Mutating an antibody Fv against a DUF1652 domain-containing protein

Our target is a DUF1652 domain-containing protein, with this sequence: MNAPLRVNEALLIADHAFEPFQCVAWDAPNGTGELSLAVIDRTSTRIGAKQVSSRIYSDPAQWASLIEEVRAELCEKGYDLQPWSMPK

Our starting heavy and light chains, each numbered sequentially, are: VH: QVQLVQSGAEVKKPGASVKVSCKASGYTFIDDAIHWVRQAPGQGLEWMGYIYPKRGDTKYHQNFKDRVTMTRDTSISTAYMELSRLRSDDTAVYYCARPDPRSPSFSAFAYWGQGTTVTVSS VL: DIVMSQSPSSLSASVGDRVTITCKSSQSLLDTELNINYLAWYQQKPGKSPKLLIYWASSRQSGVPDRFSGSGSGTDFTLTISSLQPEDFATYYCQQTYSGLTFGQGTKLEIK

Co-folded model of the target and the binder:
Amino acid sequence: MNAPLRVNEALLIADHAFEPFQCVAWDAPNGTGELSLAVIDRTSTRIGAKQVSSRIYSDPAQWASLIEEVRAELCEKGYDLQPWSMPK
Amino acid sequence: QVQLVQSGAEVKKPGASVKVSCKASGYTFIDDAIHWVRQAPGQGLEWMGYIYPKRGDTKYHQNFKDRVTMTRDTSISTAYMELSRLRSDDTAVYYCARPDPRSPSFSAFAYWGQGTTVTVSS
Amino acid sequence: DIVMSQSPSSLSASVGDRVTITCKSSQSLLDTELNINYLAWYQQKPGKSPKLLIYWASSRQSGVPDRFSGSGSGTDFTLTISSLQPEDFATYYCQQTYSGLTFGQGTKLEIK
Repeated sequence: MNAPLRVNEALLIADHAFEPFQCVAWDAPNGTGELSLAVIDRTSTRIGAKQVSSRIYSDPAQWASLIEEVRAELCEKGYDLQPWSMPK
Repeated sequence: QVQLVQSGAEVKKPGASVKVSCKASGYTFIDDAIHWVRQAPGQGLEWMGYIYPKRGDTKYHQNFKDRVTMTRDTSISTAYMELSRLRSDDTAVYYCARPDPRSPSFSAFAYWGQGTTVTVSS
Repeated sequence: DIVMSQSPSSLSASVGDRVTITCKSSQSLLDTELNINYLAWYQQKPGKSPKLLIYWASSRQSGVPDRFSGSGSGTDFTLTISSLQPEDFATYYCQQTYSGLTFGQGTKLEIK
């Protein structure tokens, strides 16, 4: 992806990036304009988390890199994720 | 319109078992865990455990691990909690409950069944 | 288990009063990565199942009147009812969802 991502596009990408687990996102509580992102297992336990600036989630390359970082952390903890790659 | 509808009240003798059902509707039953919480008369809420219906995986609180079995029937979207070797102090209202993992309240119990009163008396 | 302690155990108040209920946890409920506290408040009326009021210590669940508010962080939390109504007679529970699931012992609110 070459064009900047809008927030809803970035969230749709993240929603598919951690299957079979859910991804929930919201505005960070401190009002910085950042997004809080949580990966939730099927028992509603938060298994992964990140606060992300718009500079990162609007840039497809940086968004992909951060998503892969979170995916690697989850795999290290023993969670089985479905294969994923950044949409073109 | 998530709904959790539980089976009716039960009266049991000490030493018996009870099996409470929780029928789910308004969401995809196999995707999310069902938790069980009980409340003795005049007492607080006590988490008992959960079942993840897709795989049948369970986690039980240590206080119940030797006596509780949680199961499900995915064909009728129903979870079950069975408590064996009943004692008089197992008299309580038993609730099924679940979070909403697709909302910001993901860790809190947004949905509760109506409760099932279980009375254990000689 | 994380122990949750509520106070007071019970109280009586009049319609229109401001009521506060406190909840203390045996360890911090703060998710430092997300900057949220895994603390919920429930209302339970006699003969009814619990109803979720507050999540993340201070966020109001949809459909909950704005007279209910939550505050606090870490280990010390407060539920406030700013102007008590007759329908607020109930027992209130805090719950941690940080590690496992533990409820406070409850606070019974009686309205005169």

Every structure and outcome here is a computed prediction, and none has been confirmed by experiment.

We begin with heavy p.His35Asn, taking the starting antibody as the reference. This CDR-H1 histidine has no lasting contact with the target. It would seem that the mutation leaves predicted affinity about where it was, so the reference stays. The asparagine makes no lasting contact either, which probably explains the tie.

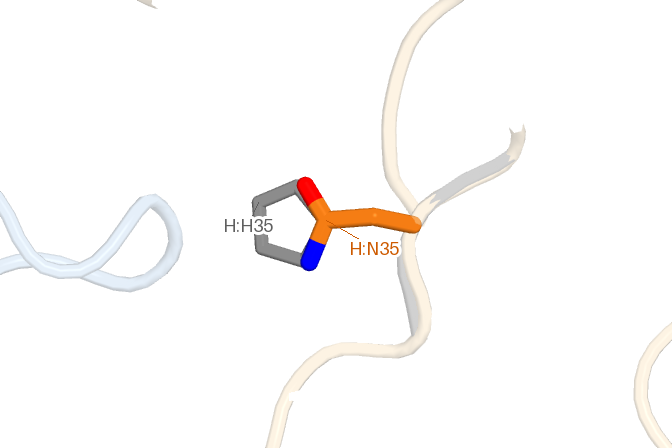
Heavy p.His35Asn, old binder overlaid on the new pose, with the old side chain gray and the new one orange; target residues, blue in close-ups, are too distant to appear. Each close-up shows one of several predicted models, with close polar atoms joined by dashes; the text counts only contacts that most of the models share.

The next design combines heavy p.Ser103Ala + heavy p.Phe106Asp + light p.Leu34Ile. Heavy Ser103 has no steady partner, but heavy Phe106 rests against target Trp26 and Ile40. Light Leu34 lies against target Trp26, Arg46 and Ala49, with a backbone hydrogen bond to Gln51. This variant is predicted to engage the target far less strongly than the reference does, and we drop it. No reliable pose emerges, so we cannot read new contacts. Putting a carboxylate on a hydrophobic patch is a plausible cause, but the three mutations are not separated.

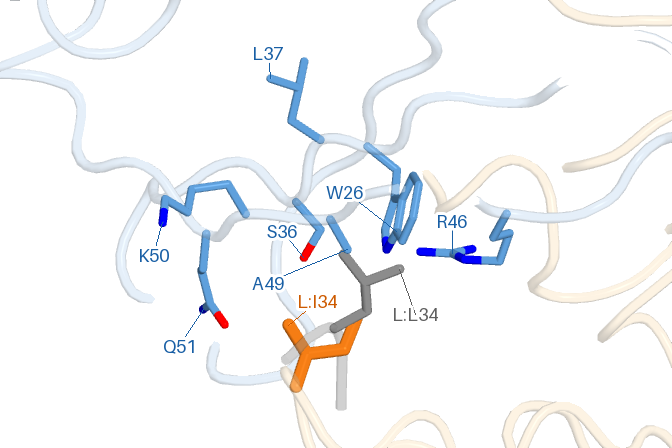
Light p.Leu34Ile among target residues including Trp26, Arg46, Ala49 and Gln51.

Now take heavy p.Arg102Lys, where the CDR-H3 arginine has no regular target partner. The variant's predicted affinity, set against the reference, comes out roughly even, and we keep arginine. The lysine just grazes target Gln22, so exchanging these positive side chains seems to matter little.

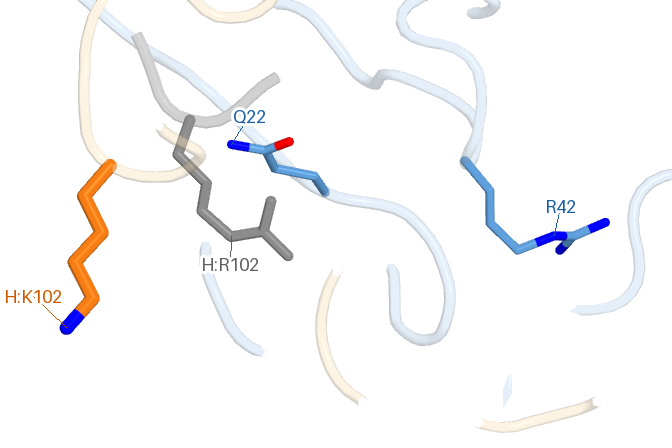
Heavy p.Arg102Lys with target Gln22 and Arg42.

Light p.Trp56Tyr changes a CDR-L2 tryptophan that leans on target Trp26. The prediction classes this mutant as strongly affinity-reducing, so tryptophan stays. The modelled complex is too uncertain to tell us what tyrosine touches. Perhaps its smaller ring cannot replace the broad face of the indole.

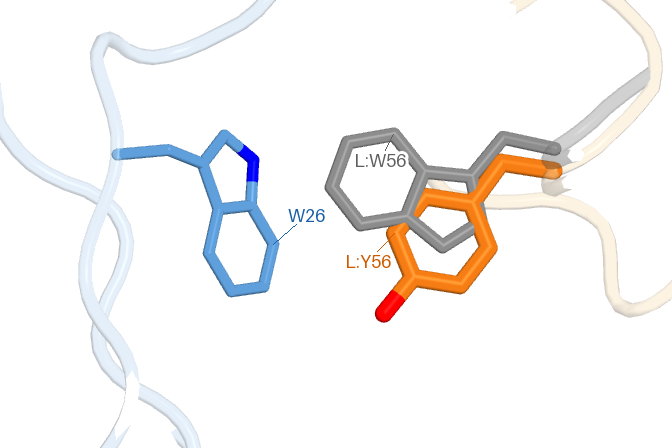
Light p.Trp56Tyr beside target Trp26, with the variant overlaid on the earlier pose.

In CDR-L1, light p.Glu33Ile removes a glutamate that forms a salt bridge with target Arg46. It would seem that this leaves predicted affinity higher, and the design becomes the reference. The isoleucine settles against target Ala49. Why might a salt bridge be expendable? Light Asp31 already pairs with that arginine, so a second carboxylate may not repay the cost of shedding its water.

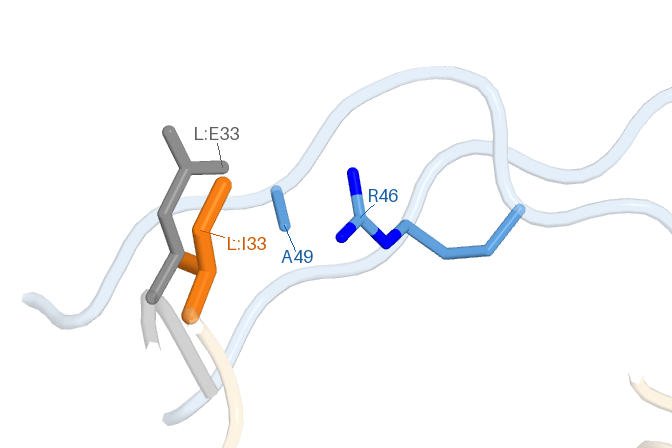
Light p.Glu33Ile with target Arg46 and Ala49.

On this background we revisit light p.Trp56Tyr, where the tryptophan still meets target Trp26. The variant is predicted to engage the target less strongly than the reference does, and is set aside. This time we can see that tyrosine only brushes target Trp26, supporting the idea that the larger ring is needed to reach it.

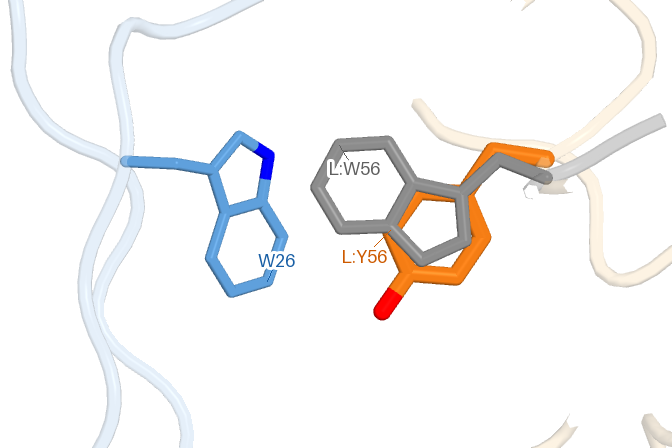
Light p.Trp56Tyr and target Trp26.

Moving to CDR-L3, light p.Ser99Ala replaces a serine in faint contact with target Thr45. Its computed affinity comes out about level with the reference, which we retain. Alanine has no steady contact, suggesting that the serine's touch contributes little.

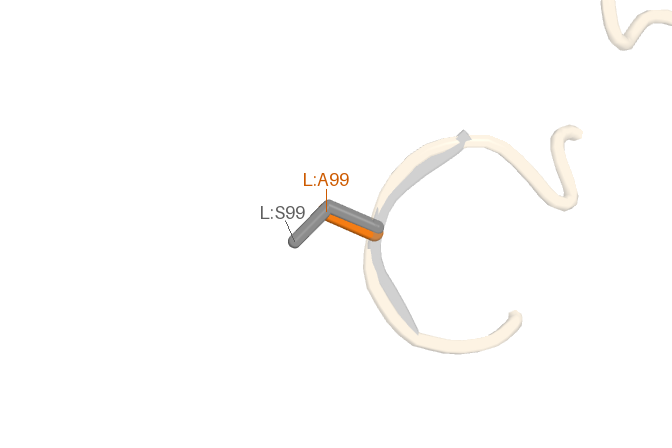
Light p.Ser99Ala, old binder overlaid on the new pose, with no target residue in drawing range.

Heavy p.Asp57Glu lengthens a CDR-H2 aspartate that has no consistent partner in this reference. This mutant is classed as about affinity-neutral in the prediction, and is not kept. Glutamate finds no partner either, so the extra methylene apparently buys nothing.

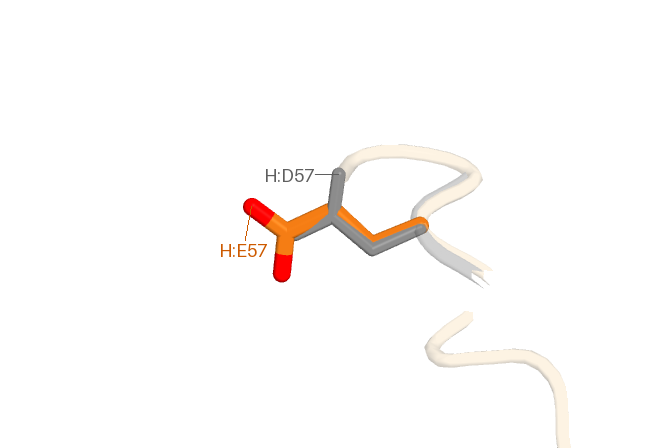
Heavy p.Asp57Glu, old binder overlaid on the new pose, with no target residue near enough to show.

Consider next light p.Trp56Ile + light p.Ser99Glu + light p.Gly100Asn. The tryptophan sits against target Trp26, the serine skims target Thr45, and the glycine skims target Thr43 and Thr45. Together the mutations appear to leave predicted affinity lower, so the reference stands. Isoleucine hardly reaches target Trp26, and neither new CDR-L3 residue holds a contact. Losing the indole fits what we saw with tyrosine, although the other mutations may share the blame.

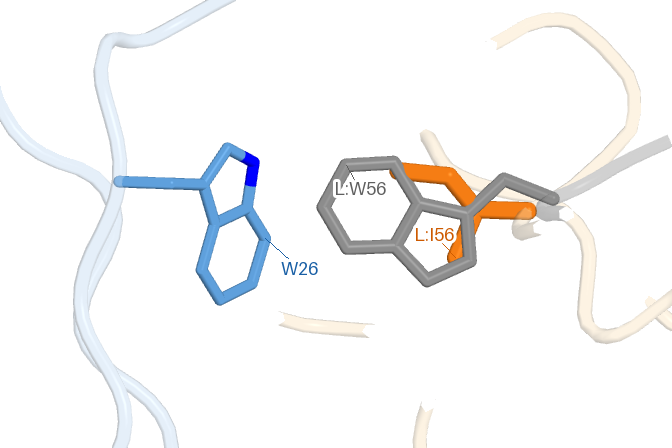
Light p.Trp56Ile next to target Trp26.

Light p.Gly100Arg changes only that glycine, with its glancing contacts to target Thr43 and Thr45. The variant is modelled as engaging the target less strongly than the reference, and glycine stays. Arginine gains no stable contact in return. The loop may need glycine's small size or backbone freedom to approach the target.

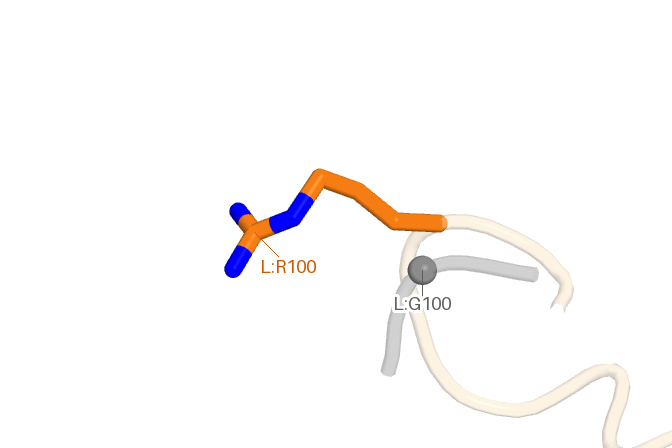
Light p.Gly100Arg, old binder overlaid on the new pose, with no target residue close enough to draw.

Back in CDR-H3, heavy p.Phe106Asn replaces a ring that now covers target Val24, Trp26 and Ile40. Set against the reference, its predicted affinity comes out far behind, and we keep phenylalanine. Asparagine makes a backbone hydrogen bond to target Ser44, but the packing is gone. Here the mutation stands alone, so we can infer that this hydrophobic face of the target's strands needs a large nonpolar partner. That also fits the earlier design with aspartate here.

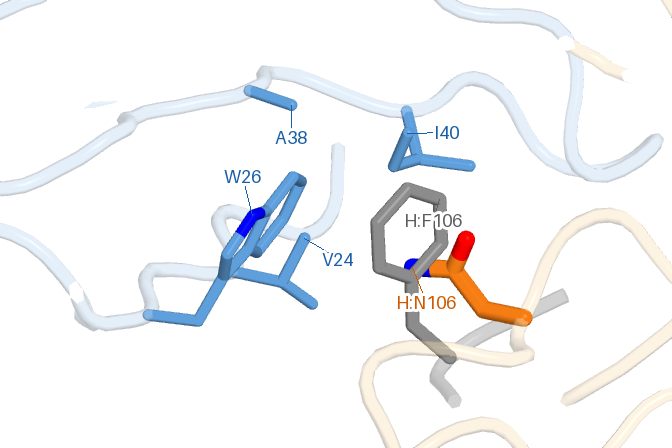
Heavy p.Phe106Asn with target Val24, Trp26, Ala38 and Ile40.

Another combination is heavy p.Asp32His + light p.Ile36Leu + light p.Trp56Tyr. Heavy Asp32 hydrogen-bonds to target Gln22, while both light residues press on target Trp26. The predicted classification is affinity-reducing, and none is carried forward. Histidine loses the hydrogen bond, leucine keeps the packing, and tyrosine has no firm contact. Since the tyrosine is unfavorable by itself, we learn little about its companions.

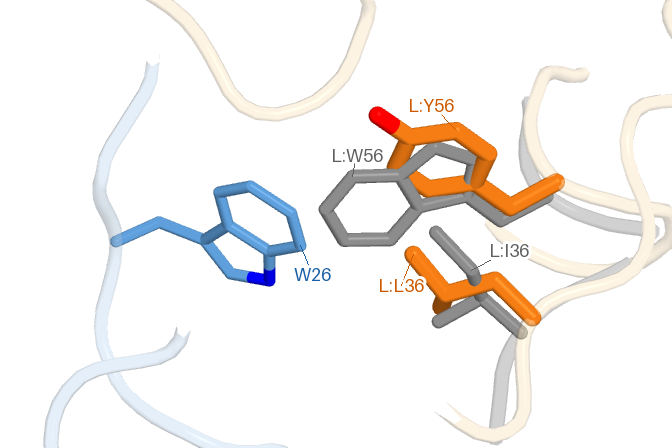
Light p.Ile36Leu + light p.Trp56Tyr around target Trp26.

With light p.Thr97Asn, we change a CDR-L3 threonine that only just meets target Ser44. Predicted affinity would seem to stay about where it was, and so does the reference. Asparagine gives up that contact, which is presumably too slight to matter.

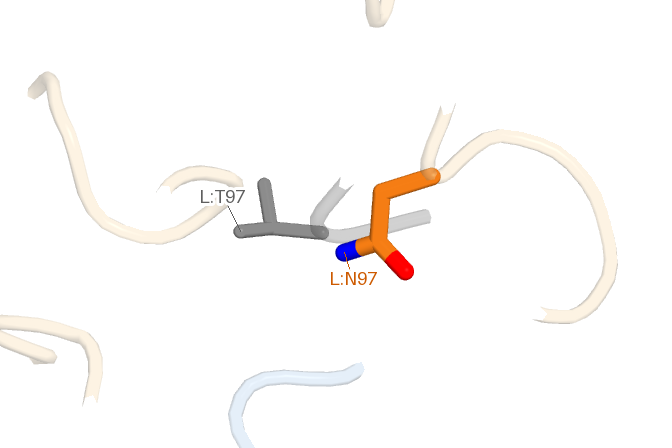
Light p.Thr97Asn, with no target residue within drawing distance.

Light p.Ile33Gln takes us back to the isoleucine lying against target Ala49. This variant is expected to engage the target about as strongly as the reference does, so isoleucine remains. Glutamine hydrogen-bonds to target Arg46 instead. Notice that a polar and a nonpolar residue do similarly well, which suggests that the earlier gain owes more to removing glutamate's charge than to any particular packing.

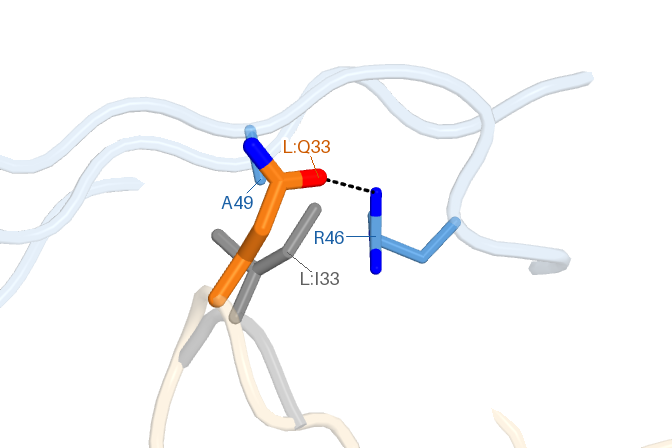
Light p.Ile33Gln with target Arg46 and Ala49.

Heavy p.Tyr50Gln removes a CDR-H2 ring resting on target Arg42 and Thr43. Its modelled affinity, set against the reference, comes out about even, and tyrosine is retained. Glutamine hydrogen-bonds to target Ser44 and to the backbone of target Arg42. On this polar loop, hydrogen bonds can apparently compensate for lost packing.

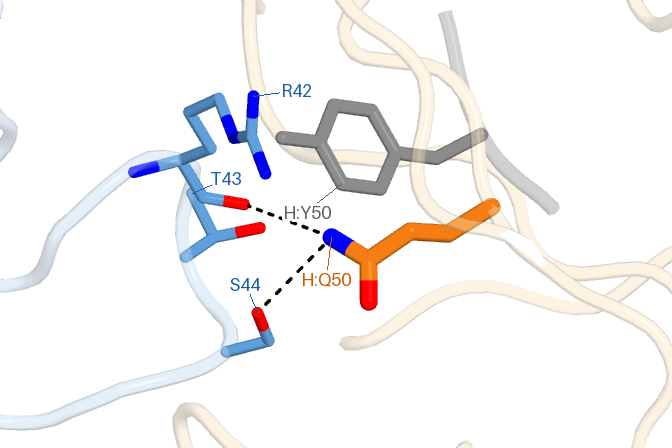
Heavy p.Tyr50Gln with target Arg42, Thr43 and Ser44.

Light p.Ser99Asn returns to the serine that brushes target Thr45. The prediction classes this mutant as affinity-enhancing, and it becomes the reference. Asparagine itself has no steady target contact, although elsewhere heavy Phe106 picks up packing against target Ala38. An indirect effect on loop shape is possible, but the local contacts do not explain why asparagine helps when alanine does not.

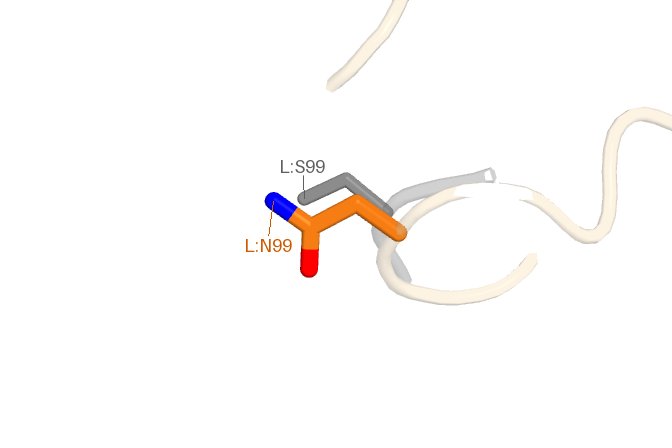
Light p.Ser99Asn, old binder overlaid on the new pose, with no target residue near enough to appear.

Now consider heavy p.Pro101Tyr + light p.Leu34Phe + light p.Tyr38Trp. Heavy Pro101 grazes target Gln22, Val24, Ile40 and Ser44. Light Leu34 contacts target Trp26, Arg46 and Ala49, with its backbone hydrogen bond to Gln51, and light Tyr38 just reaches target Arg46. It would seem that the combination leaves predicted affinity higher, and all three mutations enter the reference.

Heavy Tyr101 now sits firmly against target Gln22, Val24 and Ile40. Light Phe34 loses the hydrogen bond but keeps leucine's packing partners and adds target Ser36, Leu37 and Ala38. Light Trp38 only skims target Trp26 and Arg46. The larger rings plausibly cover the strands more fully, though we cannot credit any single mutation.

Contacts also shift around the target's loop. Heavy Ala33 trades its backbone hydrogen bond with target Arg42 for packing, heavy His35 hydrogen-bonds to that arginine's backbone, and heavy Trp47 meets target Thr43. Meanwhile, heavy Asp57 loses a salt bridge to target Arg42 present in the preceding reference, and heavy Pro99 no longer rests on target Ser44.

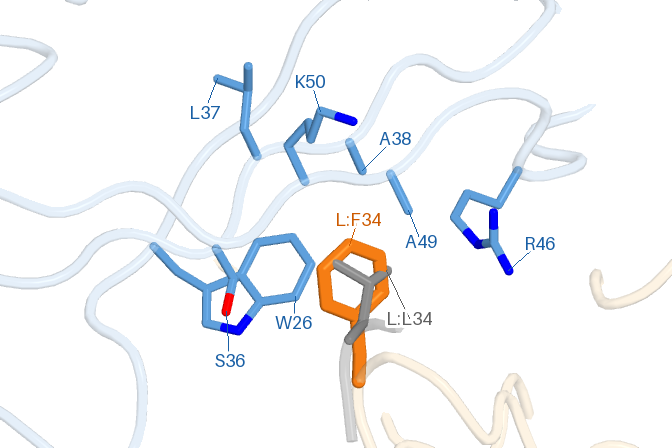
Light p.Leu34Phe among target residues including Trp26, Ser36, Leu37, Ala38, Arg46 and Ala49.

That gives us the best design overall, heavy p.Pro101Tyr + light p.Glu33Ile + light p.Leu34Phe + light p.Tyr38Trp + light p.Ser99Asn. Its predicted binding is far better than that of the starting antibody, and its interface is modelled with confidence.

Its sequence is: VH: QVQLVQSGAEVKKPGASVKVSCKASGYTFIDDAIHWVRQAPGQGLEWMGYIYPKRGDTKYHQNFKDRVTMTRDTSISTAYMELSRLRSDDTAVYYCARPDYRSPSFSAFAYWGQGTTVTVSS VL: DIVMSQSPSSLSASVGDRVTITCKSSQSLLDTIFNINWLAWYQQKPGKSPKLLIYWASSRQSGVPDRFSGSGSGTDFTLTISSLQPEDFATYYCQQTYNGLTFGQGTKLEIK

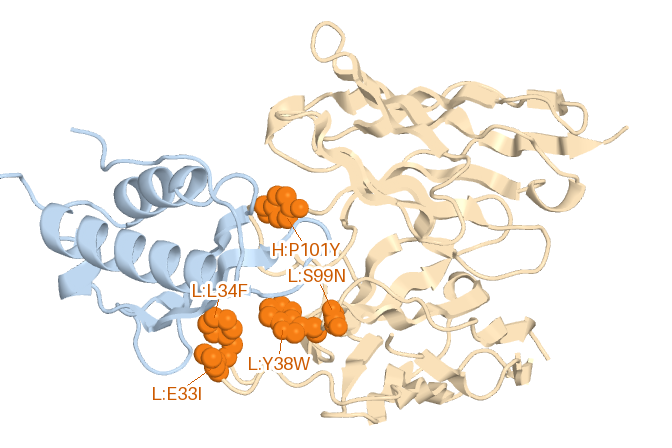
The whole final complex, target pale blue and binder pale orange, with side chains that differ from the start as orange spheres.

So what does this target want? Above all, the predictions favor broad hydrophobic cover over the strands bearing target Val24, Trp26 and Ile40. The clearest evidence is for phenylalanine at heavy 106 and tryptophan at light 56. Light Ile36 adds aliphatic packing, and heavy Tyr101 and light Phe34 extend the aromatic cover, though those two are supported only together with light Trp38.

Along the target loop from Arg42 to Arg46, the predictions favor mixed chemistry. Heavy 50 accepts tyrosine or glutamine, heavy Tyr52 offers target Arg42 both a ring and a hydrogen bond, and light Asp31 pairs with target Arg46. Nearby, they prefer an uncharged residue at light 33, glycine at light 100 and, for unclear reasons, asparagine at light 99.

They steer us away from a small polar residue at heavy 106, a smaller side chain at light 56, glutamate at light 33 and added bulk at light 100. In these models, we can trade some packing for hydrogen bonds on the target's loop, but we should keep the large rings on its strands.